# Nanobody substitutions against Fokinia SecB

The starting design was a 120-residue nanobody modelled against the protein-export protein SecB from Fokinia. All structures and binding outcomes here were computed, and none was measured.

Target sequence: MENSDKATSSLEGQQVPVLEVQFQFLKDLSFESNGHYISSESPIQQDIRVSFDVNVVVFDVRNTYDVVLNCKVESMFKEQLVFVVELQYCARITIAEHVSEQDREIMLFVTTPTLLFPYVRNIVSDVACLGSYPVLLLAPFDFAALYARKKSE

Starting nanobody: QVQLQESGGGSVQAGGSLRLSCVASGSIYVLYRMDWYRQAPGKQRELVAGIKMGGDANYGDFVKGRFTISRDNAKNTVYLQMDSLKPEDTAVYYCAAIDSFYSDDDEDYWGHGTQVTVSS

Structure prediction before any mutation:
Amino acid sequence: MENSDKATSSLEGQQVPVLEVQFQFLKDLSFESNGHYISSESPIQQDIRVSFDVNVVVFDVRNTYDVVLNCKVESMFKEQLVFVVELQYCARITIAEHVSEQDREIMLFVTTPTLLFPYVRNIVSDVACLGSYPVLLLAPFDFAALYARKKSE
Amino acid sequence: QVQLQESGGGSVQAGGSLRLSCVASGSIYVLYRMDWYRQAPGKQRELVAGIKMGGDANYGDFVKGRFTISRDNAKNTVYLQMDSLKPEDTAVYYCAAIDSFYSDDDEDYWGHGTQVTVSS
């Protein structure tokens, strides 16, 4: 049965990606520094507040989306704003036609933002450094948990 | 600034049908959730139907299978198919929307409303 596995080789070689990132880019970035407090105190006293959101652009080309991860970082000291970073980081993706609407939603609001988070983390760290602020590394963020919470509301 | 525009209202006899549309303009982003509310004179505004970007829909109890909500994400448009209309469905129908998934629960935008009148 030398070449009877044509169906096997067809199946073996023809996996189509369910989710494909076409390209990604920084869409918007703003940084405002409100100054440096005169103090001998450790940077540990700064309160860092982080928020995320996700927006989606749907195109007429089937199964094509832009997923925009929005991030806002505020550093507070004694309830005064020290600096703020706001950014939008985007991926253009395609999702396979056979994906269910529920799984498609997960890919847009969980999977893709999770893939983009490390780039956002790095940009935030670099910007804080440019402002001569203490090293700022955003903690890992669980988009799956956030998604689950919003779905139950 | 996102703007919501309703259309498709009008007068119809009891048992008839109407199809409402609401088009969002002013944003490139898909609106995560789009809702239809209604308000009759002297009554509080009440949810008729809502639909999420992924197609998950919910309905007010009074709908009882008579109405169907749907949406077109590429056009940022929501539809309400209203069948088996009753005189008690007479109201102004409002489109409302929440534009982002992870933000507040409150509706961010409201339309002007379209009148639906059902005669016996």
């Amino acid at each position: 049965m030398e070449n009877s596995d044509k169906a096997t080789s067809s199946l073996e070689g023809q996996q189509v990606p369910v989710l494909e990132v076409q390209f990604q880019f920084l869409k918007d970035l703003s940084f405002e520094s409100n100054g440096h407090y005169i103090s001998s105190e450790s940077p540990i006293q700064q309160d860092i507040r982080v928020s995320f959101d996700v927006n989606v652009v749907v195109f007429d080309v089937r199964n094509t989306y832009d997923v925009v991860l929005n991030c806002k970082v505020e550093s507070m000291f004694k309830e005064q704003l020290v600096f703020v970073v706001e950014l939008q980081y985007c991926a253009r993706i395609t999702i396979a036609e056979h994906v269910s609407e529920q799984d498609r939603e997960i890919m847009l609001f969980v999977t893709t933002p999770t893939l983009l988070f490390p780039y956002v983390r790095n940009i935030v760290s670099d910007v804080a450094c440019l402002g001569s602020y203490p090293v700022l590394l955003l903690a890992p963020f669980d988009f799956a948990a956030l998604y689950a919470r919003k779905k139950s509301e | 600034q996102v703007q919501l525009q309703e259309s498709g209202g009008g007068s119809v006899q009891a048992g008839g049908s109407l199809r409402l549309s609401c088009v969002a303009s002013g944003s490139i982003y898909v609106l995560y959730r789009m809702d239809w509310y209604r308000q009759a004179p002297g009554k509080q505004r009440e949810l008729v139907a809502g639909i999420k970007m992924g197609g998950d829909a919910n309905y007010g109890d009074f709908v009882k299978g008579r109405f169907t909500i749907s949406r077109d994400n590429a056009k940022n448009t929501v539809y309400l198919q209203m069948d088996s209309l009753k005189p008690e469905d007479t109201a102004v129908y409002y489109c409302a929307a929440i534009d982002s998934f992870y933000s507040d629960d409150d509706e961010d935008y409201w339309g002007h409303g379209t009148q639906v009148t059902v005669s016996s």

Numbering runs sequentially along each chain, without an antibody scheme. CDR1 lay along a target strand, with binder I28 and Y29 against target V57 and binder V30 pairing backbones with target V56. CDR2 placed K52 near target K151. In CDR3, S100 hydrogen-bonded to target D53, while binder F101 and Y102 covered a helical surface around target F109.

## G54A+S100I

Predicted binding under G54A+S100I was severely impaired. Binder G54 had grazed target E101 and E105, and binder S100 had hydrogen-bonded to target D53. Isoleucine has no hydroxyl for that bond, a plausible cost, but the candidate yielded no reliable pose to inspect. The starting design remained the parent sequence.

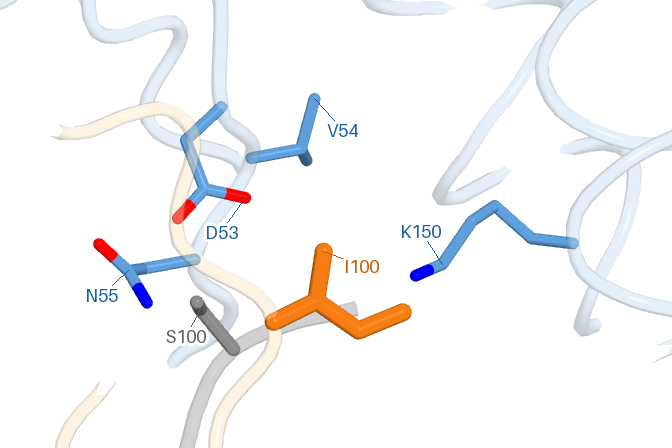
S100I laid onto the earlier pose near target D53, V54 and N55, with the old side chain gray, the new one orange and target residues blue. Here and below, any dashes link polar atoms that lie close in one sampled model; the text counts only contacts that most of the models share.

## I28H+Y29E

The bottom line on I28H+Y29E was poorer predicted binding. Binder position 28 exchanged packing on target V57 for a backbone hydrogen bond with target V58. Binder E29 only brushed target N55 and V57, where tyrosine had packed, so losing the ring may have outweighed the new bond. Neither substitution was kept.

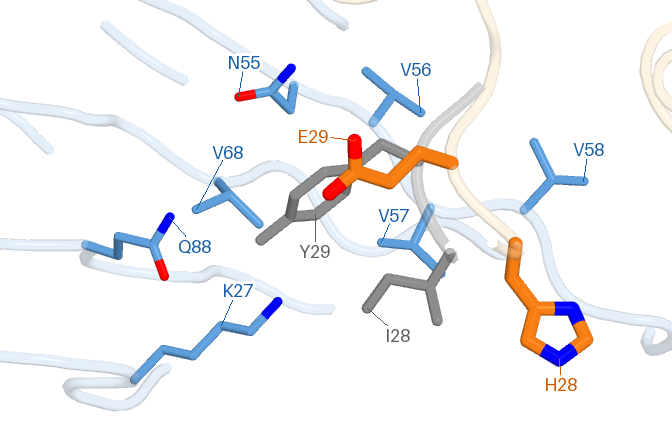
I28H+Y29E beside target N55, V56, V57 and V58.

## I28L+K52L

The I28L+K52L candidate was predicted to bind more avidly than the parent sequence. Binder L28 also traded target V57 for the backbone bond with V58. Binder L52 packed against target E105 and K151, where lysine had brought two positive charges together. Relief of that repulsion probably helped, although neither change was tested alone. Both were carried forward.

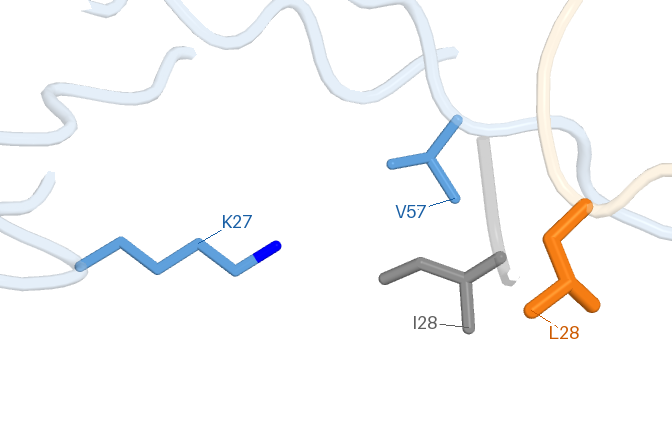
I28L near target K27 and V57.

## M53L+D99R

According to the model, M53L+D99R likely enhanced binding. Binder M53 had rested on target R104, E105 and L108; leucine concentrated on E105, adding a hydrogen bond from its backbone. Binder position 99 lost its backbone bond to target N55, but neighbouring S100 gained a bond to the backbone of target V54. Arginine itself made little contact, so any benefit from it may have been indirect. This candidate became the parent sequence.

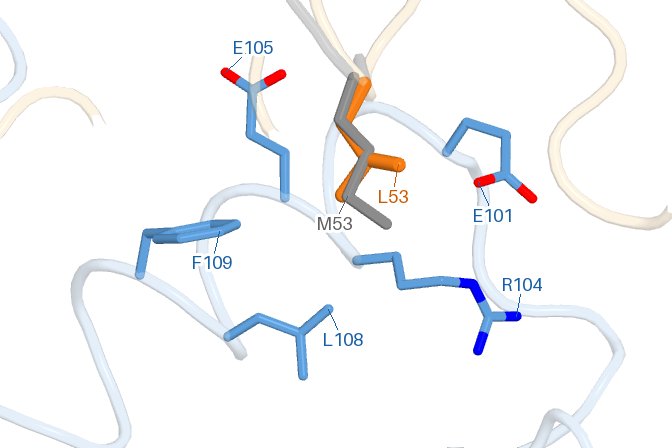
M53L among target R104, E105, L108 and F109.

## Y32D+S100T+F101M

Within the binding loops, Y32D+S100T+F101M strongly disfavored modelled binding, and no dependable pose emerged. All three original binder residues had packed on target F109, with binder F101 also reaching target L146, Y147 and K150. Removing two rings and placing a carboxylate near target E105 could each have hurt. The candidate was dropped.

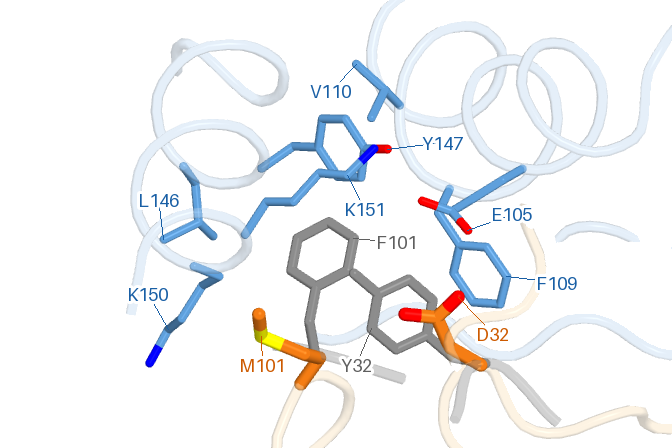
Y32D and F101M laid onto the earlier pose near target E105, F109 and Y147.

## L52F+D104G

With L52F+D104G, the nanobody was expected to bind less avidly. Binder F52 packed on target K151 as leucine had, while binder G104 gave up the aspartate's salt bridge to target K150. The lost charge pair, perhaps with a looser loop, seemed the likelier cause. The parent sequence stood.

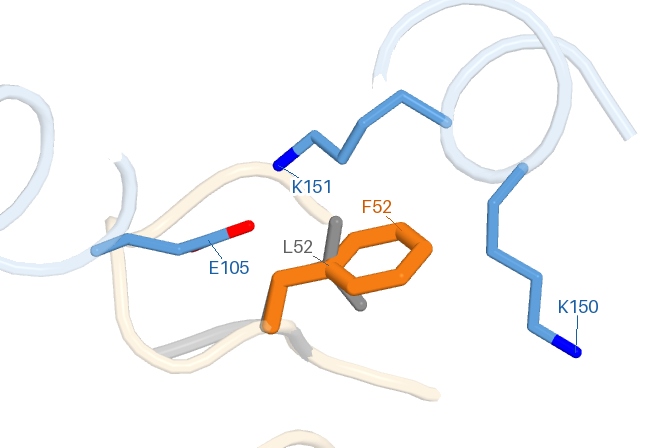
L52F near target E105, K150 and K151.

## Y32R+G54L

Computed binding was greatly impaired under Y32R+G54L. Binder R32 left the tyrosine's place on target E105 and F109. Binder L54 pressed against target E101, R104 and E105, replacing glycine's backbone bonds to target Q102 and E105. The pose shifted and binder L28 lost its bond to target V58, suggesting that added bulk had displaced the loops. Both changes were discarded.

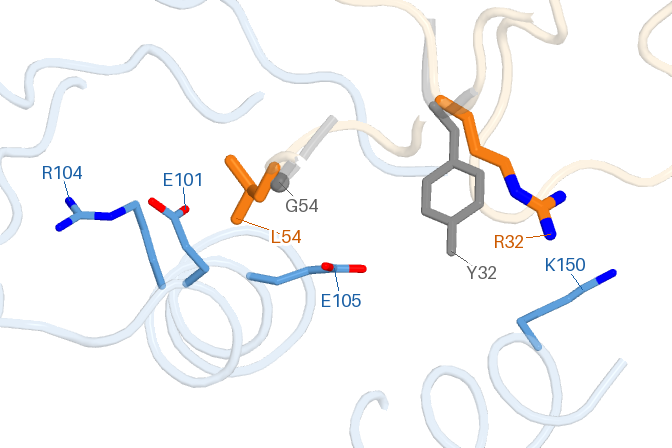
Y32R+G54L near target E101, R104, E105 and K150, with the old binder laid onto the new pose.

## L31M+F101P+E107Y

For L31M+F101P+E107Y, the prediction came down to improved binding. Binder positions 31 and 107 made no lasting target contact before or after. Binder P101 kept the phenylalanine's packing on target F109 and Y147 but released L146 and K150. Binder Y32 and Y102 now reached target Y147, the former with a hydrogen bond. Proline may have made room and stiffened the loop, though its contribution was not isolated. All three entered the parent sequence.

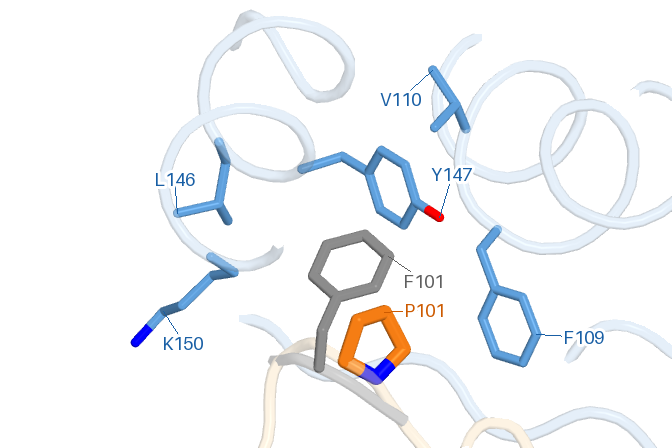
F101P beside target F109, L146, Y147 and K150.

## S100E+Y102R

The S100E+Y102R candidate was expected to bind far less avidly than the parent sequence, and could not be placed with confidence. Binder S100 had hydrogen-bonded to target D53 and V54, while binder Y102 had spanned target D53, V54, L146 and Y147. Glutamate probably repelled the target aspartate, and arginine may have suited the largely nonpolar site poorly. Neither was retained.

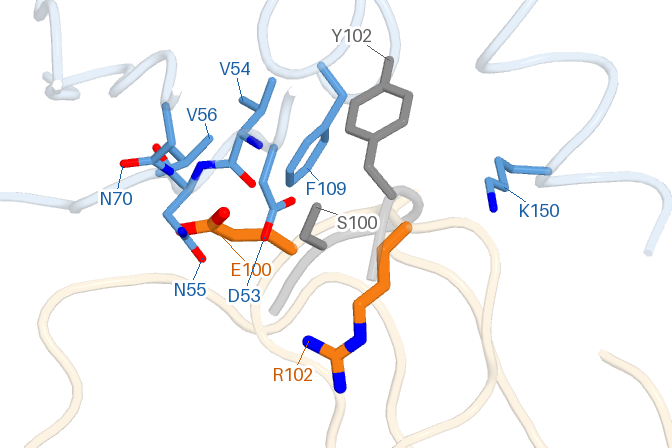
S100E+Y102R laid onto the earlier pose near target D53, V54 and F109.

## P101V+D104S

By the model's account, P101V+D104S likely diminished binding. Binder V101 held target F109 and Y147 and added K150, but binder S104 lost the salt bridge to that lysine. The hydrogen bond from binder Y32 to target Y147 also disappeared. Extra packing apparently did not repay these polar losses, and the parent sequence was unchanged.

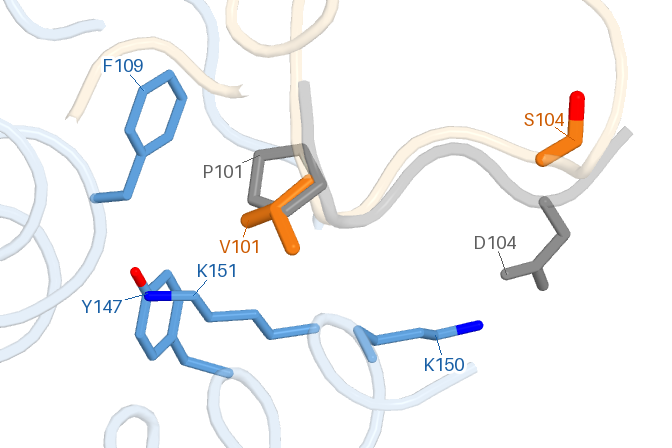
P101V+D104S near target F109, Y147 and K150.

## L28Y+G54F

L28Y+G54F in the binding region heavily disfavored predicted binding. Binder Y28 lost the backbone bond with target V58. Binder F54 spread over target Y65, E101, R104, E105 and L108 in place of glycine's backbone bonds, and binder Y32 left target Y147. The ring's broad contact may have come at the expense of the surrounding fit. The candidate was set aside.

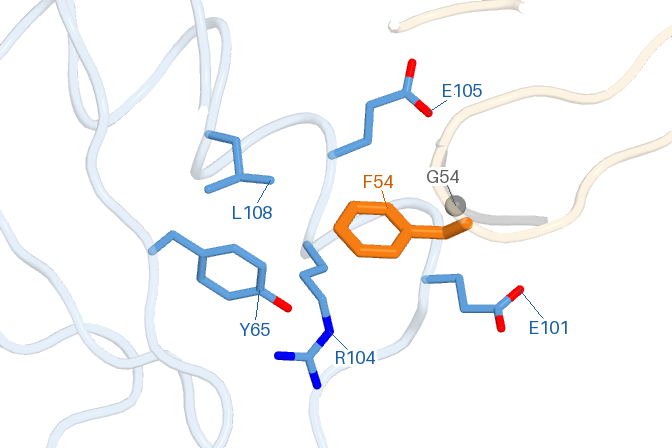
G54F among target Y65, E101, R104, E105 and L108, with the old binder laid onto the new pose.

## L28S+D56G

With L28S+D56G, the model suggested less avid binding. Binder S28 lay against target V57 without the backbone bond to V58. Target K151 lost both its salt bridge with binder D56 and its packing with binder L52. A new salt bridge between binder R99 and target D53 seemingly did not compensate. Neither substitution went forward.

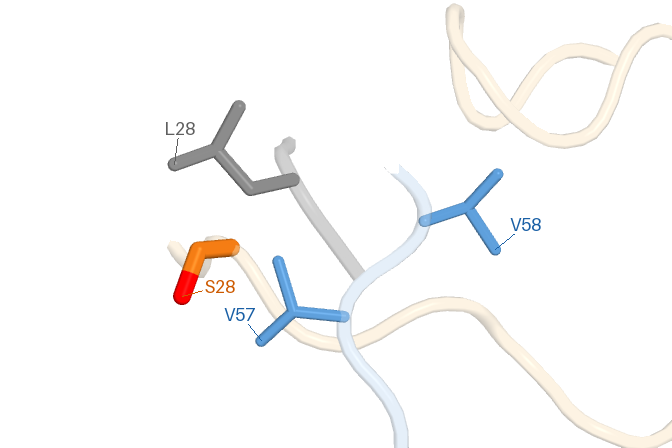
L28S beside target V57 and V58.

## L53V+S103D

Predicted binding was essentially preserved under L53V+S103D. Binder V53 packed on target E105 as leucine had. Binder D103 replaced a hydrogen bond to target D53 with an approach between like charges, while binder V30 gained contact with target F109. The contacts did not clearly explain why the charge was tolerated. The parent sequence stayed as it was.

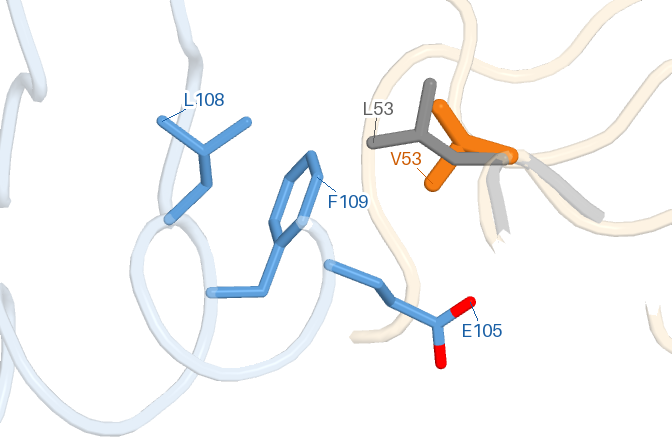
L53V near target E105, L108 and F109.

## L53F+Y102D

The upshot of L53F+Y102D was much poorer computed binding. Binder F53 extended the packing from target E105 to R104 and L108. Binder D102, however, surrendered the tyrosine's packing and its bond to the backbone of target F109, and put negative charge near target D53. That loss probably dominated, and the candidate was dropped.

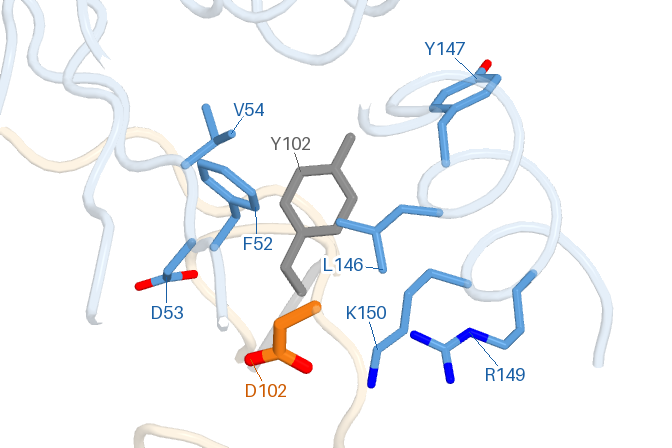
Y102D among target D53, V54, L146 and Y147.

## G54L+P101A

The G54L+P101A candidate was predicted to bind much less avidly than the parent sequence. Binder L54 traded glycine's backbone bonds for packing on target R104, E105 and L108, and binder A101 kept target F109 but lost Y147. The bonds from binder L28 to target V58 and from binder Y32 to target Y147 vanished, again consistent with crowding at binder position 54. Neither change was kept.

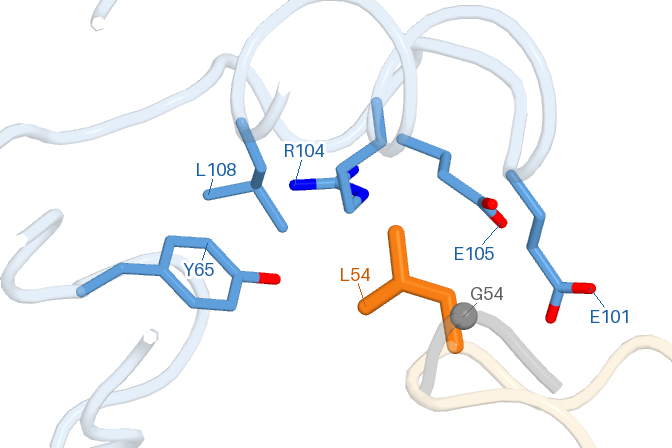
G54L near target R104, E105 and L108, with the old binder laid onto the new pose.

## The final design: I28L+L31M+K52L+M53L+D99R+F101P+E107Y

The best design carried these seven substitutions. Its predicted binding was far better than that of the starting design, and its interface was modelled with confidence.

Final sequence: QVQLQESGGGSVQAGGSLRLSCVASGSLYVMYRMDWYRQAPGKQRELVAGILLGGDANYGDFVKGRFTISRDNAKNTVYLQMDSLKPEDTAVYYCAAIRSPYSDDDYDYWGHGTQVTVSS

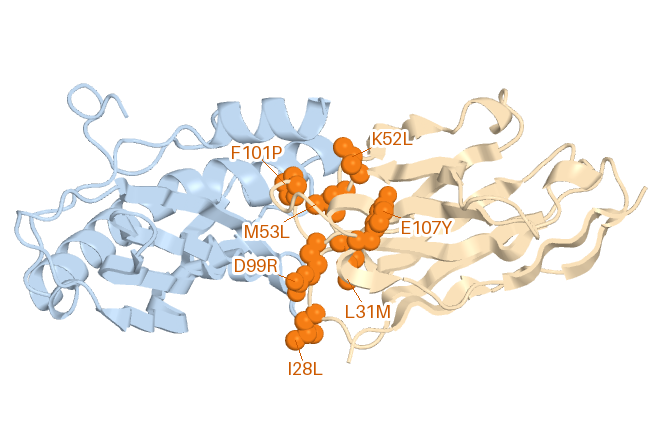
The final complex, with the target pale blue, the binder pale orange and side chains that differ from the start as orange spheres.

## What SecB wanted from a binder

Because substitutions always came in groups, the preferences at single positions remained inferences. Along the target strand, the predictions favored binder L28 and V30 pairing backbones with target V58 and V56, with an aromatic residue at binder position 29. Around target F109 and Y147, they favored binder tyrosines at 32 and 102 and a compact proline at 101. The small hydroxyl side chain of binder S100 suited target D53.

Target K150 and K151 were best met by binder aspartates at 104 and 56, with a neutral leucine at 52. Against target E105, the predictions favored an aliphatic residue at binder position 53 and glycine at 54, whose backbone could bond to the helix.

The predictions argued against any side chain tried at binder position 54, charged replacements for the interface tyrosines, and removal of either salt-bridging aspartate.